A phenylalanine on one of the target's strands lies at the heart of this binding site, with a leucine-rich helix beside it. The target is a transposase IS4-like domain-containing protein from Dictyoglomus, possibly a single domain of it, and the binder is a nanobody. Every structure and binding effect described here is computed, not measured.

Target sequence: MILLIESISLLLPLIPKGTVFIFDREFTYRRLMEFLKDKGMNFVIRLKKNVYVNEKLITMLPKGIYEGVLIHGIVANVYIRGYEVINGKEDFYAYVTSLPKESIE

Starting nanobody: QVQLQESGGGLVQAGGSLRLSCAASGSPKKSYFIGWYRQAPGKEREFVAGIISDDMLAYADSVKGRFTISRDNAKNTVYLQMNSLKPEDTAVYYCAVLQPNRPEHDGSEKKTKAYWGQGTQVTVSS

A model of the two together, with the target as the first chain:
Amino acid sequence: MILLIESISLLLPLIPKGTVFIFDREFTYRRLMEFLKDKGMNFVIRLKKNVYVNEKLITMLPKGIYEGVLIHGIVANVYIRGYEVINGKEDFYAYVTSLPKESIE
Amino acid sequence: QVQLQESGGGLVQAGGSLRLSCAASGSPKKSYFIGWYRQAPGKEREFVAGIISDDMLAYADSVKGRFTISRDNAKNTVYLQMNSLKPEDTAVYYCAVLQPNRPEHDGSEKKTKAYWGQGTQVTVSS
Repeated sequence: MILLIESISLLLPLIPKGTVFIFDREFTYRRLMEFLKDKGMNFVIRLKKNVYVNEKLITMLPKGIYEGVLIHGIVANVYIRGYEVINGKEDFYAYVTSLPKESIE
Repeated sequence: QVQLQESGGGLVQAGGSLRLSCAASGSPKKSYFIGWYRQAPGKEREFVAGIISDDMLAYADSVKGRFTISRDNAKNTVYLQMNSLKPEDTAVYYCAVLQPNRPEHDGSEKKTKAYWGQGTQVTVSS
């Protein structure tokens, strides 16, 4: 976490505001998401299936885009794709993002 | 010192795909960023995509969803898969590595040291 934020901080003068950061499921940290938003950046982070969105388990929610929902202690947008088969393996795909609904997909 | 060699550029029709490669050699890898910038004629060099701290990906908004950056650690090579290409993607694409200019233990100023490749031309025809 600290080394990652430090690395992104060093990069900031060399990238434009609005740059989209893509993170794997291991990186759904409130502090990281807040830092990126404070710096005018966007993020897309894949969610685990045991996560709650507005106090409901994410796997119980229909596919779709959920704007302004509470997740990991912050307000953000969530895109739920649901279960998909990729490379012959079924897995659950959902994302938390700072991007507006129009930019998701 | 880091040395970078881009390859994979060329001419492609709009809607097509192209894959760029960046082979890194030279100094040991202590970079916090490896990725791609591009420069169209008469324009400033702009960020395209990168890998931060070996794990995190960043994309310029203009290429999000169309371009994918990846890495082959065994070959010390970074790739940029460019799909759904548009004429406005026409540019010279540069590989870049950014390293902290880190002093040992002292109070020297920290700066980013950037290494650039020679560039590879990508031309997207309509």

Numbering runs sequentially along each chain and follows no antibody scheme. That central phenylalanine is target Phe21. The nanobody's CDR2 pairs backbone to backbone with its neighbors, Val20 and Ile22, while CDR1 and CDR3 rest on the helix carrying target Ser7, Leu10, Leu11 and Leu14. All changes are made in the binder, and the starting design is the first running best.

## Trial 1: position 98

The change p.Leu98Trp replaces a CDR3 leucine that rests against target Leu14. Carrying it, the nanobody is predicted to be a weaker binder than the running best. No reliable bound arrangement emerges, so we can only infer that tryptophan's broad, rigid ring fits poorly beside the helix.

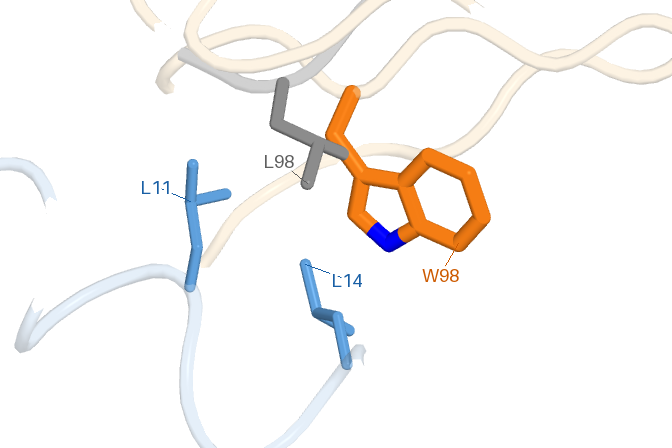
The change p.Leu98Trp near target Leu11 and Leu14, with the old side chain gray, the new one orange and target residues blue. In every panel, a dashed line is a polar contact in that particular model; some don't hold up in repeat predictions, and the text doesn't count them.

## Trial 2: positions 32 and 59

Consider p.Tyr32Leu + p.Tyr59Ser. Binder Tyr32 lies against target Ser7, Leu10 and Leu11 and hydrogen-bonds to the Leu10 backbone. Binder Tyr59 pairs with the backbone of target Val20 and leans on Ile22. With both changes in place, the target is predicted to be engaged far worse than by the running best. The complex is too uncertain to interpret, and either lost ring could be responsible.

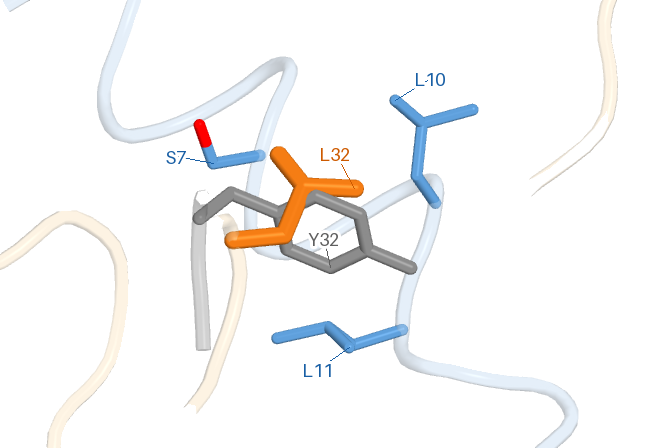
The change p.Tyr32Leu beside target Ser7, Leu10 and Leu11.

## Trial 3: position 58

In p.Ala58Ile, the starting point is a CDR2 methyl group touching target Phe21. The binder bearing isoleucine is expected to engage the target far less tightly than the running best does. Its placement is unresolved. Since both flanking residues pair with the target's strand, there is probably little room here for a branched side chain.

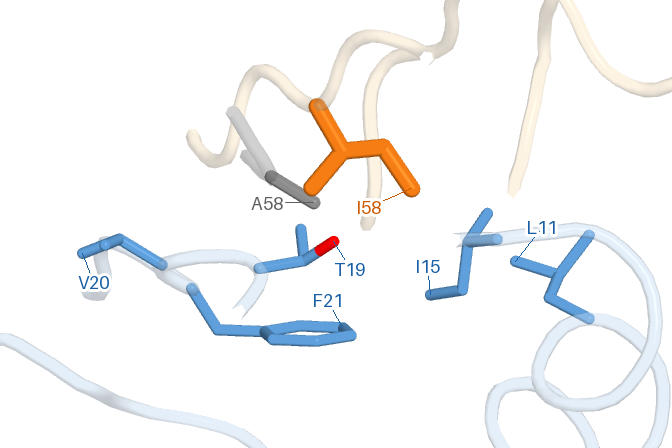
The change p.Ala58Ile among target Leu11, Ile15, Thr19, Val20 and Phe21.

## Trial 4: positions 32 and 100

The pair p.Tyr32Ala + p.Pro100Leu alters the tyrosine on target Ser7, Leu10 and Leu11, and a CDR3 proline that only grazes Leu10. Judged against the running best, it confers greatly diminished predicted binding. No dependable complex results. Alanine covers less of the helix and losing proline may loosen the loop, but these effects cannot be separated.

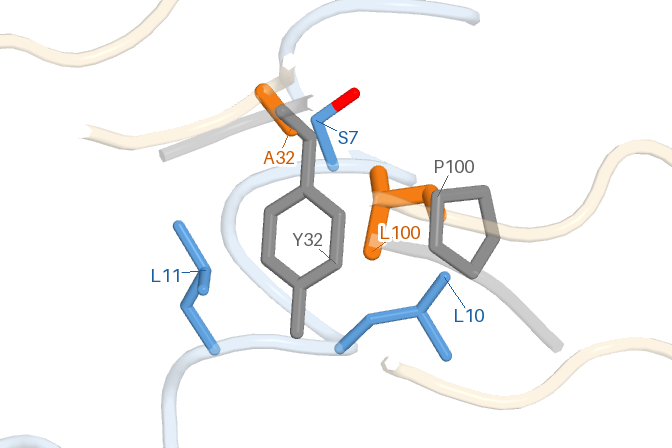
The changes p.Tyr32Ala + p.Pro100Leu near target Ser7, Leu10 and Leu11.

## Trial 5: position 52

The change p.Ile52Val takes one carbon from a CDR2 side chain that touches both target Leu11 and Phe21. Carrying valine, the nanobody is predicted to be a weaker binder than the running best. Its position on the target is uncertain, but a shorter side chain plausibly underfills the space between helix and strand.

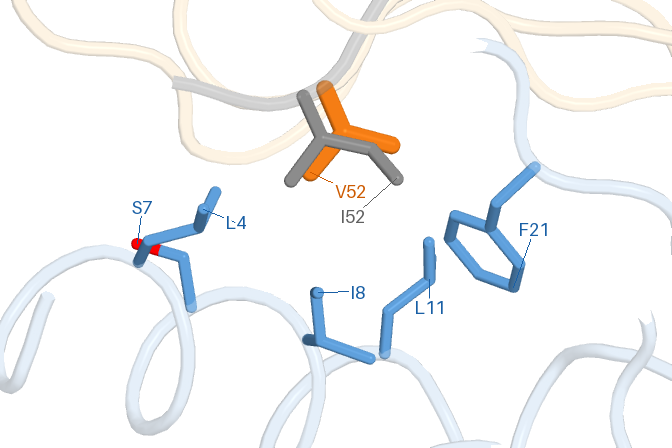
The change p.Ile52Val with target Leu4, Ser7, Ile8, Leu11 and Phe21.

## Trial 6: position 110

The change p.Lys110Val replaces a CDR3 lysine that has no lasting contact with the target. With valine in place, the modelled target is engaged better than by the running best. Val110 settles against target Leu10, so the gain likely comes from covering exposed hydrophobic surface. This design becomes the running best.

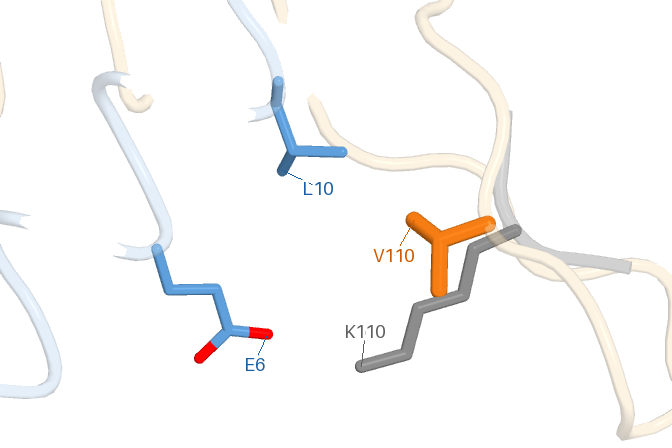
The change p.Lys110Val near target Glu6 and Leu10.

## Trial 7: position 57

In p.Leu57Met, the original leucine forms a backbone hydrogen bond with target Ile22. The binder bearing methionine is predicted to engage the target less tightly than the running best does. The bond survives, leaving the contacts with no explanation to offer. Methionine's greater flexibility is one possibility.

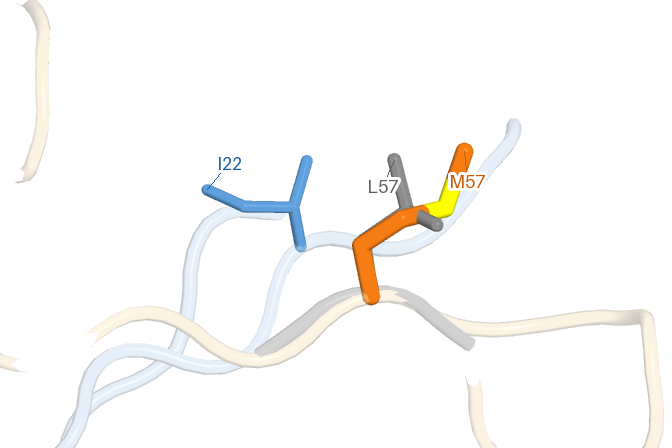
The change p.Leu57Met beside target Ile22.

## Trial 8: positions 52 and 59

Next comes p.Ile52Ser + p.Tyr59His. Binder Ile52 currently touches target Ser7, Leu11 and Phe21, while Tyr59 bonds to the Val20 backbone and covers Ile22. Judged against the running best, the pair sharply diminishes computed binding. The model finds no convincing way to seat the binder. Both replacements bring smaller, polar groups to hydrophobic surfaces, and either could be costly.

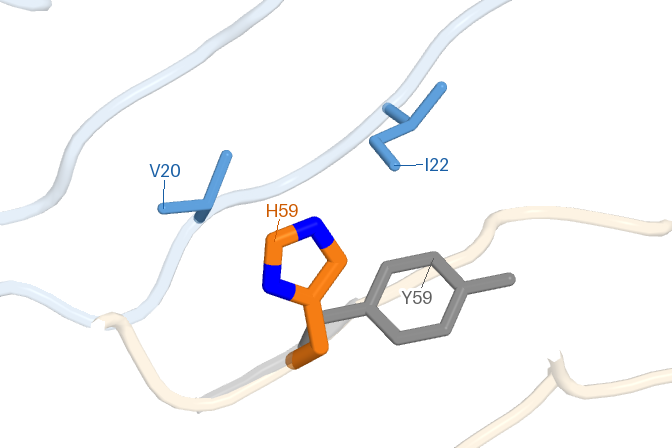
The change p.Tyr59His beside target Val20 and Ile22.

## Trial 9: position 32

Here p.Tyr32Leu appears alone, replacing the tyrosine that spans target Ser7, Leu10 and Leu11 and bonds to the Leu10 backbone. Carrying it, the nanobody is expected to be a much weaker binder than the running best. No trustworthy complex is available, but this change could by itself account for trial 2. Hydrophobicity is apparently not enough here, and reach or polar character may matter.

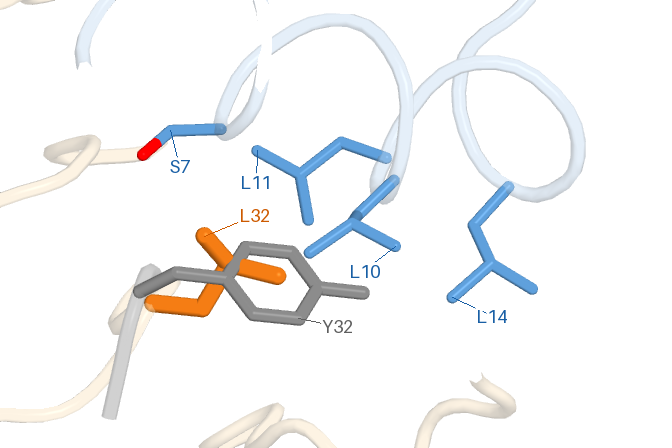
The change p.Tyr32Leu with target Ser7, Leu10, Leu11 and Leu14.

## Trial 10: position 55

The change p.Asp55Ser shortens a CDR2 aspartate that lies against target Phe27. With serine in place, predicted engagement is worse than with the running best. Ser55 only brushes the ring, which suggests that aspartate supplies useful contact despite its charge.

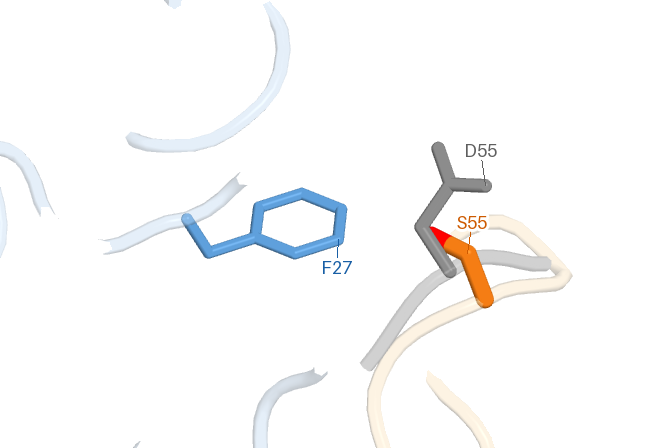
The change p.Asp55Ser beside target Phe27.

## Trial 11: position 56

In p.Met56Ile, the outgoing methionine reaches among target Leu4, Ile8, Phe21 and Phe23. The binder bearing isoleucine is expected to engage the target far more tightly than the running best does. Ile56 keeps Leu4 and Phe23, gives up Ile8 and Phe21, and adds Phe27, while binder Ser53 loses its hydrogen bond to target Ser7. A stiffer, branched side chain may fit this patch better and favor the strand shape of CDR2. The running best now carries Val110 and Ile56.

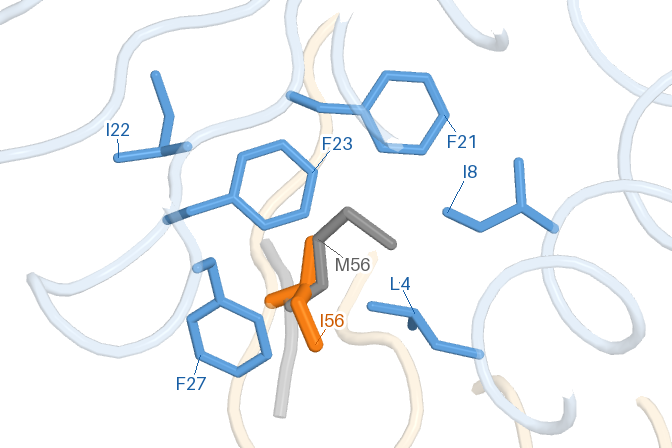
The change p.Met56Ile among target Leu4, Ile8, Phe21, Ile22, Phe23 and Phe27.

## Trial 12: positions 53 and 59

The pair p.Ser53Asp + p.Tyr59Leu replaces a serine in marginal contact with target Ser7 and the tyrosine on Val20 and Ile22. Judged against the running best, it confers essentially no change in predicted binding. Asp53 hydrogen-bonds to Ser7 and Leu59 keeps both of tyrosine's interactions, but binder Lys64 loses its bond to the backbone of target Ser103. Gains and losses may cancel, and neither change is kept.

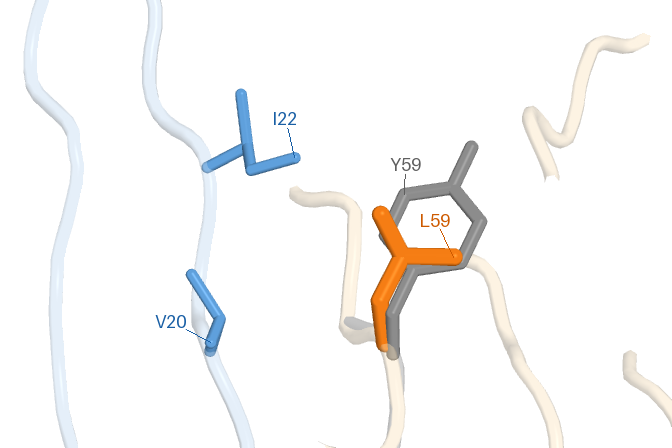
The change p.Tyr59Leu beside target Val20 and Ile22.

## Trial 13: position 32

The change p.Tyr32Arg replaces a tyrosine that, in the current design, rests only on target Leu10. Carrying arginine, the nanobody is predicted to be about as good a binder as the running best, which stays in place.

Arg32 makes no persistent target contact, and binder Leu57 no longer packs against target Ile22. Meanwhile, binder Asp55 touches target Phe27 and gains a backbone bond to Asp24, though this brings like charges together. The interface may depend less on position 32 by now, or arginine may be tolerated where leucine is not.

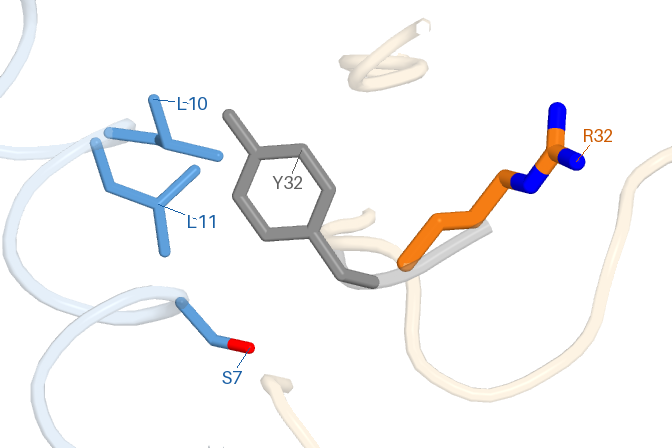
The change p.Tyr32Arg near target Ser7, Leu10 and Leu11.

## Trial 14: positions 33 and 52

In p.Phe33Leu + p.Ile52Leu, both outgoing binder residues touch target Leu11, and Ile52 also meets Phe21. With the two leucines in place, the target is predicted to be engaged better than by the running best. They keep the same partners, while binder Asp55 gains contact and a backbone bond with target Asp24, despite their like charges. A closer fit around Leu11 may let the strand pairing extend, although neither change can be credited alone. Both join the running best.

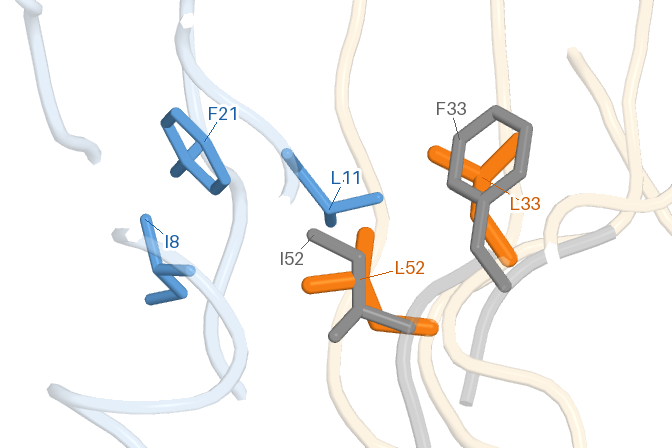
The changes p.Phe33Leu + p.Ile52Leu with target Ile8, Leu11 and Phe21.

## Trial 15: position 59

The change p.Tyr59Trp enlarges the residue that pairs with target Val20 and leans on Ile22. The binder bearing it is computed to engage the target far less tightly than the running best does. Trp59 preserves both interactions, but binder Lys64 loses contact with Val20. The larger ring may displace that neighbor, though this only partly explains so large a drop.

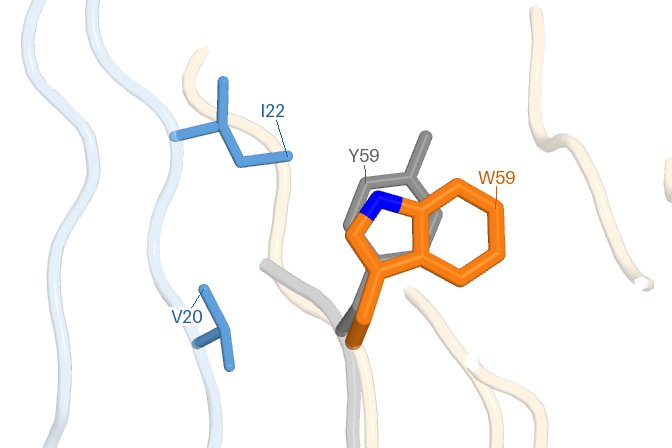
The change p.Tyr59Trp beside target Val20 and Ile22.

## Trial 16: position 98

The change p.Leu98Trp returns in a design where binder Leu98 touches both target Leu11 and Leu14. Judged against the running best, it confers diminished predicted binding. Trp98 keeps only Leu14. Binder Thr112 loses both its contact with target Leu14 and its bond to the Leu10 backbone, and binder Asp55 no longer packs against target Asp24. The bulky ring likely disturbs how CDR3 sits on the helix, consistent with trial 1.

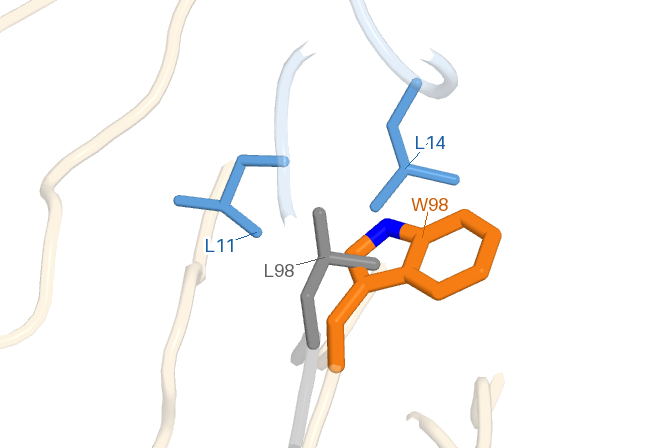
The change p.Leu98Trp with target Leu11 and Leu14.

## Trial 17: position 52

In p.Leu52Trp, the outgoing leucine sits between target Leu11 and Phe21. Carrying tryptophan, the nanobody is expected to be a far weaker binder than the running best. Trp52 additionally reaches target Ile8 and Ile15, and binder Pro100 meets Leu10. However, binder Tyr32 leaves Leu10 and Leu11, and binder Phe47 leaves Ile15. An oversized side chain apparently makes its own contacts at its neighbors' expense.

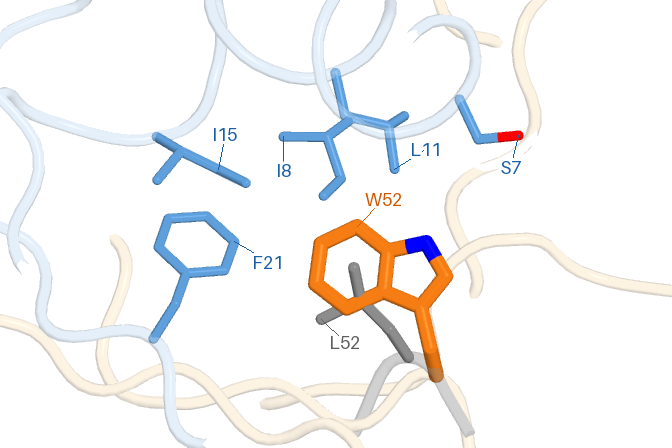
The change p.Leu52Trp among target Ser7, Ile8, Leu11, Ile15 and Phe21.

## What the target wants

The best design overall is that of trial 14, carrying p.Phe33Leu + p.Ile52Leu + p.Met56Ile + p.Lys110Val. It is predicted to bind far better than the starting nanobody, and its interface is modelled with confidence.

Final sequence: QVQLQESGGGLVQAGGSLRLSCAASGSPKKSYLIGWYRQAPGKEREFVAGILSDDILAYADSVKGRFTISRDNAKNTVYLQMNSLKPEDTAVYYCAVLQPNRPEHDGSEVKTKAYWGQGTQVTVSS

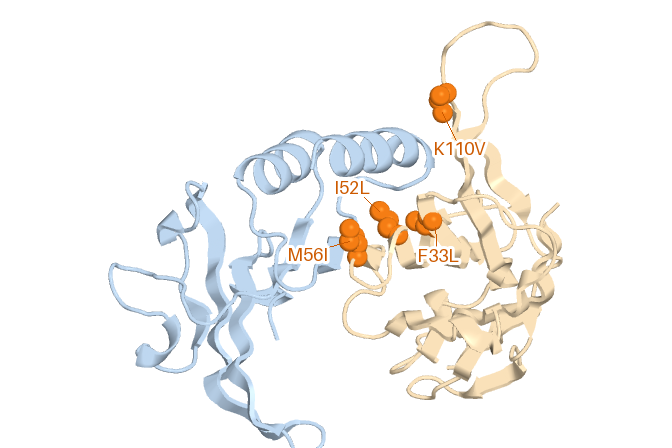
The whole final complex, with the target pale blue, the binder pale orange and side chains that differ from the start as orange spheres.

The predictions favor a CDR2 that extends the target's sheet, with binder Asp55, Leu57 and Tyr59 bonding to the backbone of target Asp24, Ile22 and Val20. Around that pairing, they favor aliphatic side chains of the appropriate size. Isoleucine at 56, against target Leu4, Phe23 and Phe27, gives the largest predicted gain. Leucines at 33 and 52 are favored as a pair around target Leu11, and Ala58 is best left small against Phe21.

Along the target's helix, the predictions favor Leu98 on Leu11 and Leu14, and Tyr32 on Ser7, Leu10 and Leu11, although arginine is tolerated at 32 in one later design. Valine at 110 helps when introduced, but its Leu10 contact is not evident in the final complex. Binder Tyr37, Phe47, Lys64 and Thr112 complete the interface and remain untested.

The predictions disfavor tryptophan at 52, 59 or 98, isoleucine at 58, valine at 52, leucine at 32, serine at 55 and methionine at 57. Across this largely hydrophobic site, they favor side chains that fill the available space without pushing their neighbors off the target.